The starting design is a 120-residue nanobody that lies against a helix and a neighbouring loop of YhbY, an RNA-binding ribosome assembly protein from Pseudomonadota.

Target: MAARKPLTSEDKKRLRGIGHDLKPIVTIGGNGVTEGVLAELDRALTDHELIKLKIAAGERDDRQPVIDYVTAETRCELVASIGKIALLYRRNPKADPKKSNVR

Starting design: QLQLVESGGGLVQAGGSMRLSCAASGTLVVVYMGWHRQAPGKQRELVARIARLITDYDDSVKGRFTISRDNTKNTVYLQMNSLKVEDTAVYYCAAIAGTSRYSDSLKVYWGQGTQVTVSS

Predicted structure:
């Protein structure tokens, strides 16, 4: 796949604003990152473009490698992370405006 | 169980080069490896990552550092060129592994770290 265009600081600020009221719709629990979790992330990013992921289990230092792995596998961008929550973005030009959180 | 052993750190002058290695041993399938670093008084931060689909780097090291993988030895390398004093840190290898790529128990593993010191 082609290289992603990096989000600007302005883009991230806008996306953080939109994401403030979102609820996490994907959770990584004690089983860690499974194929099912990755598939759920891919579907959620395709539909909504901007989502919150909750990393509910594991040590605090483990969260960054988990985020790094899932963003690599789904080719999405990390917009912000606070505590156990990661705000993730992947543009889908064909997204249904009724499903997308950014349209 | 998985063990990660970093090696190759040490003292180097600014402008120099150094190669770090992270060897993974054990029976688990490794699906992700990354290099992190922690400078004194700072939080641990990602430097470079290698996964099935992409490699990626922190902006501060792009063009200077290269991550690569030897799958036959279950080892990743970090080639560090044009080193700067601000690259001084303990460098840690992280991996995500489980009994299979599709395991219900993919877990994070860390190495013990290797010190890199860049002098002016």

All structures and binding effects described here are computed, not measured. Numbering runs sequentially along each chain, without an antibody scheme.

Binder Val31, Tyr32 and Ile96 gather around Tyr69 on the target helix, while framework His36 and Trp110 cover target Pro65. In CDR2, Arg52 forms a salt bridge with target Glu73, and CDR3 runs along the target loop near Asn31. Each candidate is compared with its parent, the best design so far.

## Candidate 1: Y102F

Tyr102 in CDR3 rests against target Glu35, and Y102F removes its hydroxyl. The replacement is predicted to be tolerated, but the parent stays. Phenylalanine only grazes Glu35, suggesting that this contact contributes little.

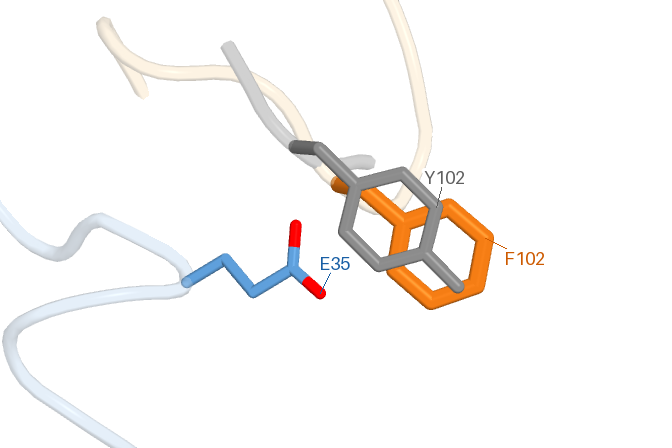
Y102F beside target Glu35, with the old side chain gray, the new one orange and the target blue. Only one of the repeated predictions is pictured each time, with dashes for its possible hydrogen bonds; the text follows the consensus of the predictions, so the two can differ.

## Candidate 2: Y102E and S105G

Y102E replaces the same ring with an acid, while S105G removes a CDR3 side chain that skims target Asn31. Computed binding goes up, and this becomes the parent. Binder Glu102 has no lasting contact, but backbone hydrogen bonds now join binder Gly105 to target Asn31 and binder Leu106 to target Val33. Glycine's flexibility may permit this pairing, although the two replacements are not separated here.

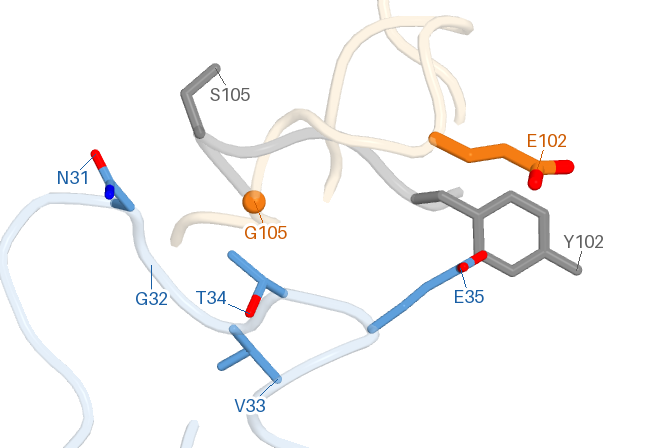
S105G and Y102E beside target Asn31 through Glu35.

## Candidate 3: L53R and E102W

L53R changes a CDR2 leucine that scarcely reaches target Arg75, and E102W replaces the unengaged glutamate. The candidate ranks about level with the parent, which is kept. Binder Arg53 finds no steady partner, while Trp102 leans on target Glu35. The bond from binder Gly105 to target Asn31 disappears without evident cost.

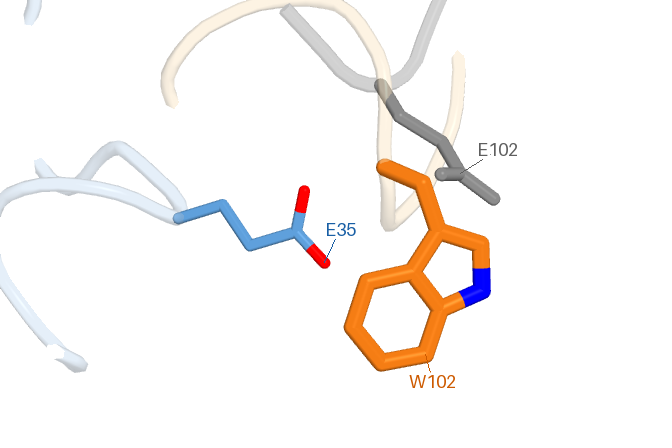
E102W beside target Glu35.

## Candidate 4: E102W and G105S

E102W now comes with G105S, which replaces the glycine bonded to target Asn31. By the model, this candidate is far less likely to bind. Tryptophan again meets target Glu35, but both backbone bonds to the target loop are lost. Since the previous candidate tolerates tryptophan, serine is the likelier cause.

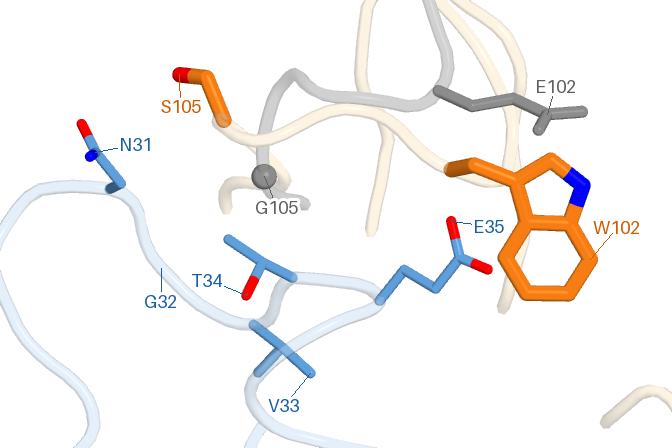
G105S and E102W beside target Asn31 through Glu35.

## Candidate 5: R49H

Arg49 in CDR2 lies against target Asp68, forming a salt bridge and a hydrogen bond to its backbone. R49H ranks better and is carried forward. Histidine keeps only the packing, and binder Gly105 loses its bond to target Asn31. A compact ring may suit this spot better than a long, flexible, charged chain.

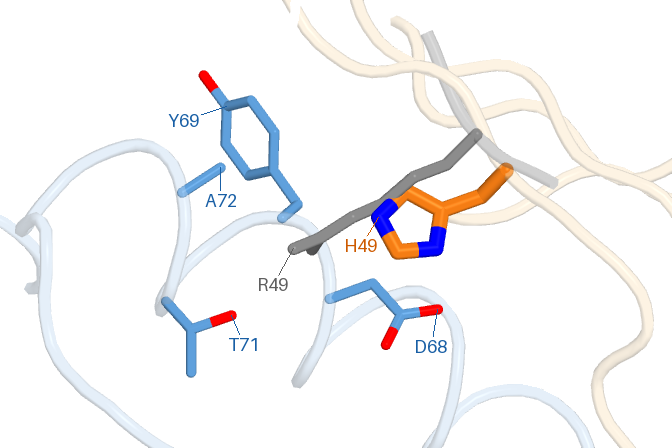
R49H among target Asp68, Tyr69, Thr71 and Ala72.

## Candidate 6: E102Y

In this parent, binder Glu102 touches target Glu35, bringing like charges together. E102Y leaves computed binding essentially unchanged, so glutamate stays. The restored tyrosine hardly reaches Glu35, and its lack of effect points to S105G as the source of the gain in candidate 2.

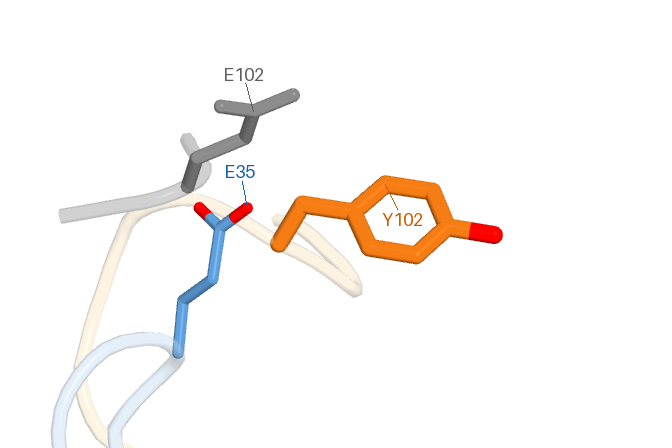
E102Y beside target Glu35.

## Candidate 7: Y32W and L106F

Y32W enlarges a CDR1 tyrosine that touches target Pro65, Asp68 and Tyr69 and hydrogen-bonds to Asp68. L106F enlarges a CDR3 leucine that also touches Tyr69. The pair is expected to hurt. Both new rings keep their packing partners, but the Asp68 bond is lost, as is the contact of binder His36 with target Gln64. Binder Gly105 regains its bond to target Asn31, apparently without compensating. Either replacement could be responsible.

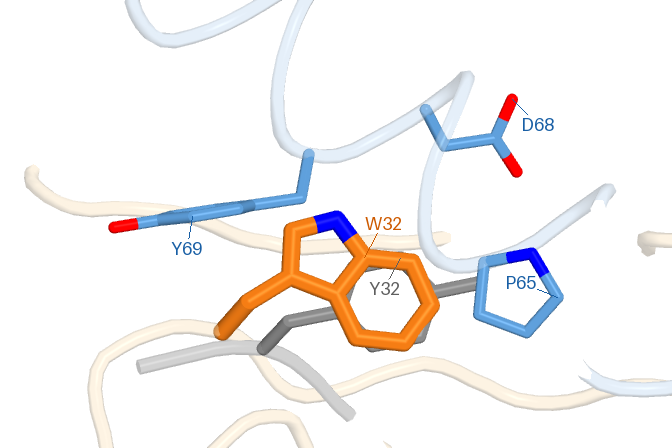
Y32W against target Pro65, Asp68 and Tyr69.

## Candidate 8: L106V

L106V shortens the leucine that rests on target Tyr69 and pairs its backbone with target Val33. The change is predicted to be tolerated, and the parent stands. Valine keeps both interactions and adds packing against Val33, while binder Lys107 meets target Asn31, with no net benefit.

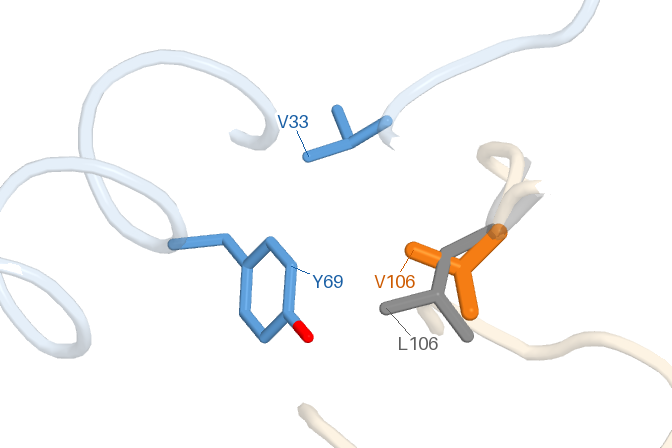
L106V beside target Val33 and Tyr69.

## Candidate 9: H49Y

H49Y puts a larger ring where histidine meets target Asp68. It is predicted to be advantageous and gives the new parent. Tyrosine keeps that contact, while binder Leu46 gains target Gln64 and binder Ile54 gains target Ala72. The broader ring may seat this face more snugly on the helix.

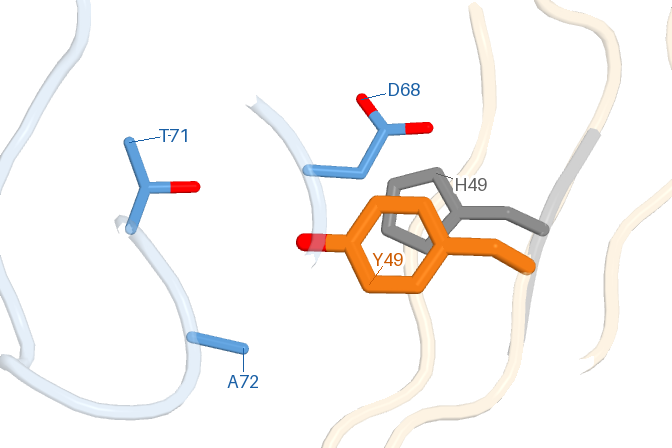
H49Y beside target Asp68, Thr71 and Ala72.

## Candidate 10: L106I

L106I moves the branch point of the side chain lying on target Tyr69. Computed binding goes down. Isoleucine makes the same contacts with target Val33 and Tyr69 as the tolerated valine, so the contacts do not explain the loss.

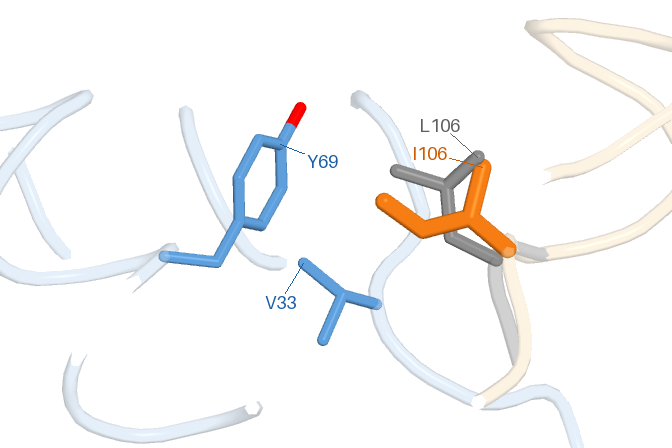
L106I beside target Val33 and Tyr69.

## Candidate 11: A94I and G105L

A94I enlarges a CDR3 alanine that brushes target Pro65, and G105L replaces the glycine, bonded to target Asn31 in this parent. The candidate ranks far worse. Isoleucine settles against Pro65, but both backbone bonds to the target loop vanish, and binder Leu46 leaves target Gln64 and Asp68. The resemblance to candidate 4 implicates the loss of glycine, though A94I may contribute.

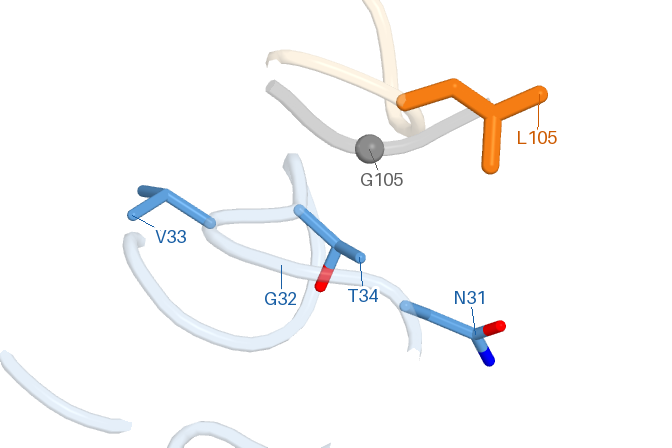
G105L beside target Asn31 through Thr34.

## Candidate 12: A51F

Ala51 in CDR2 sits just within reach of target Tyr69 and Ala72. A51F is predicted to be damaging. The ring contacts both, along with target Glu73, but binder Leu46 and Ile54 lose their hold on the helix. The added bulk probably props the surfaces apart.

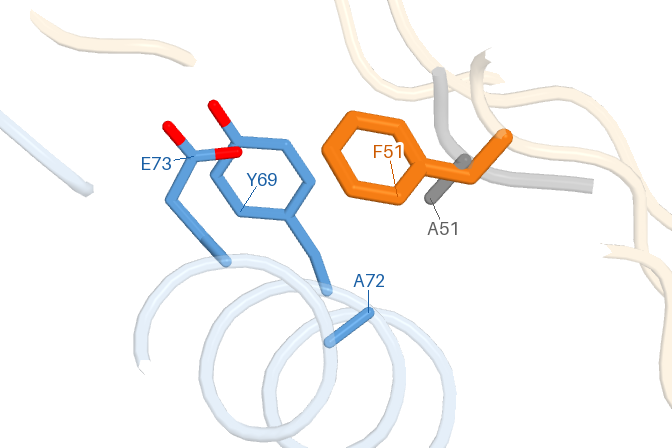
A51F against target Tyr69, Ala72 and Glu73.

## Candidate 13: Y49N and L106I

Y49N removes the ring on target Asp68, and L106I again alters the leucine on target Tyr69. Computed binding falls sharply. Asparagine touches and hydrogen-bonds to Asp68, and isoleucine behaves as before, but binder Leu46 loses target Gln64 and Asp68. The drop exceeds that of L106I alone, suggesting that a polar bond cannot stand in for the ring.

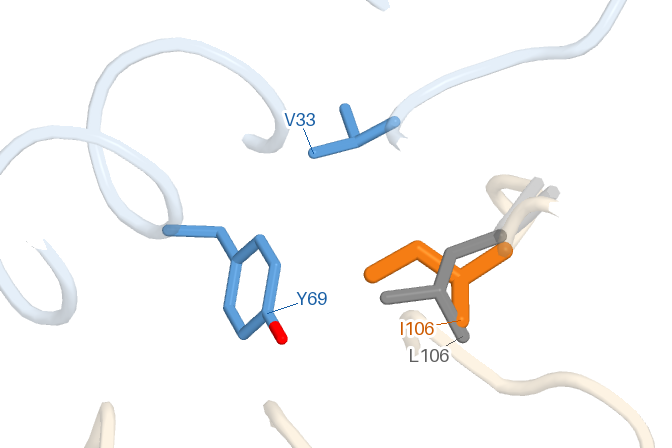
L106I beside target Val33 and Tyr69.

## Candidate 14: Y49T

Y49T exchanges the ring on target Asp68 for a small, branched side chain. The model makes this candidate less likely to bind. Threonine scarcely reaches Asp68, binder Leu46 loses that residue, and binder Ile54 loses target Ala72. This again suggests that the ring supports its neighbours' packing.

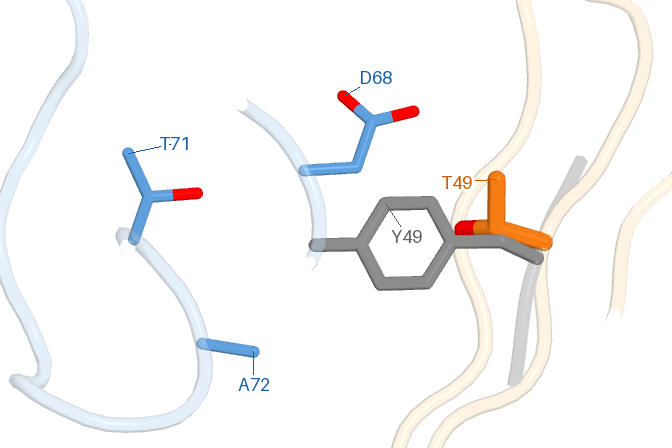
Y49T beside target Asp68, Thr71 and Ala72.

## Candidate 15: Y32W and L106V

Y32W replaces the tyrosine bonded to target Asp68, while L106V shortens the leucine on target Tyr69. Together they are expected to hurt badly. Valine keeps its earlier contacts, but tryptophan loses Asp68 entirely, and binder Leu46 loses target Gln64 and Asp68. Because valine alone is tolerated in an earlier parent, Y32W is the probable cause.

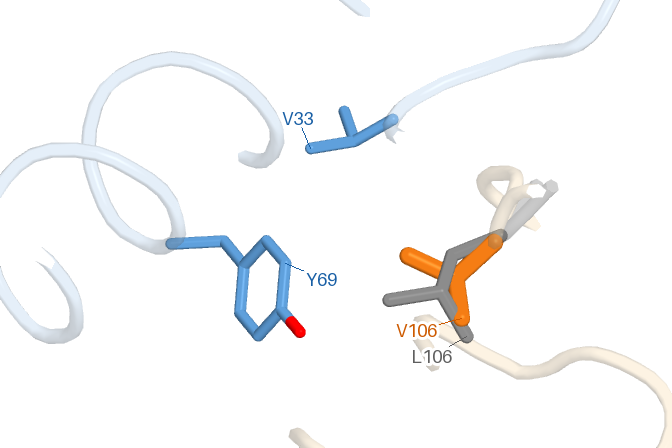
L106V beside target Val33 and Tyr69.

## Candidate 16: E102G

E102G removes the binder's negative charge near target Glu35. The ranking hardly moves, and the parent is retained. Glycine forms a backbone hydrogen bond with Glu35, yet neither this nor the relief of repulsion appears to matter much.

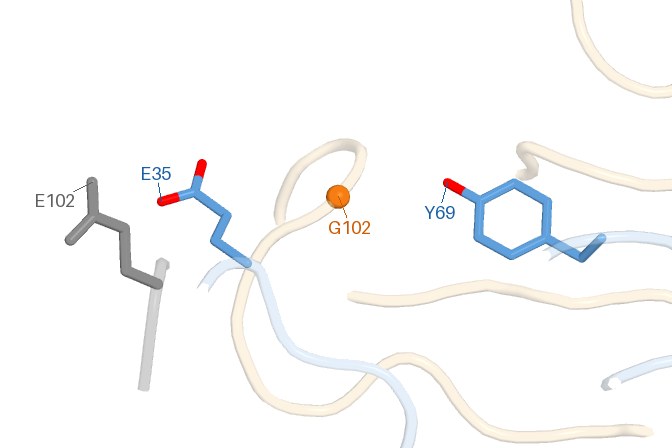
E102G near target Glu35 and Tyr69, with the old binder laid onto the new pose.

## The resulting design

Candidate 9 is the best overall. Carrying R49Y, Y102E and S105G, it ranks far better than the start, and its interface is predicted with confidence.

Final design: QLQLVESGGGLVQAGGSMRLSCAASGTLVVVYMGWHRQAPGKQRELVAYIARLITDYDDSVKGRFTISRDNTKNTVYLQMNSLKVEDTAVYYCAAIAGTSRESDGLKVYWGQGTQVTVSS

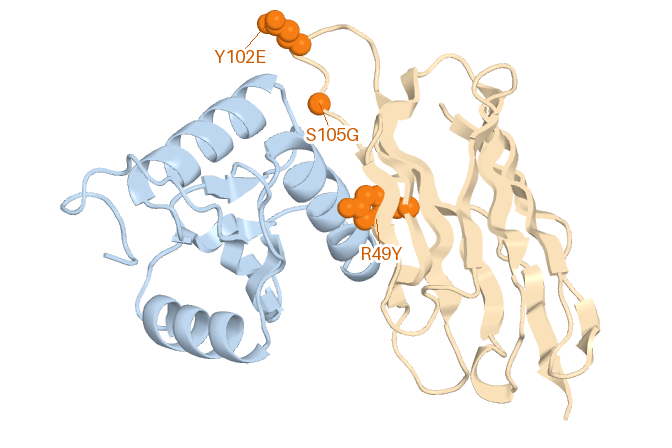
The whole final complex, with the target pale blue, the binder pale orange and side chains that differ from the start as orange spheres.

The predictions favor a binder that covers target Pro65 and Tyr69 with rings and aliphatic side chains, here Val31, Tyr32, His36, Ile96, Leu106, Val108 and Trp110. Binder Arg44 and Arg52 add salt bridges to target Asp61 and Glu73, although no candidate tests them. Around target Asp68, the preference is for a hydrogen-bonding tyrosine at binder position 32 and a ring at 49, where tyrosine is the best tried.

Along the target loop, the predictions favor glycine at binder position 105 and leucine or valine at 106, with the backbone paired to target Val33. Binder position 102 accepts very different side chains. The binder changes to avoid, by the model, are a small side chain at 49, bulk at 51, isoleucine at 106 and probably tryptophan at 32 or a side chain at 105.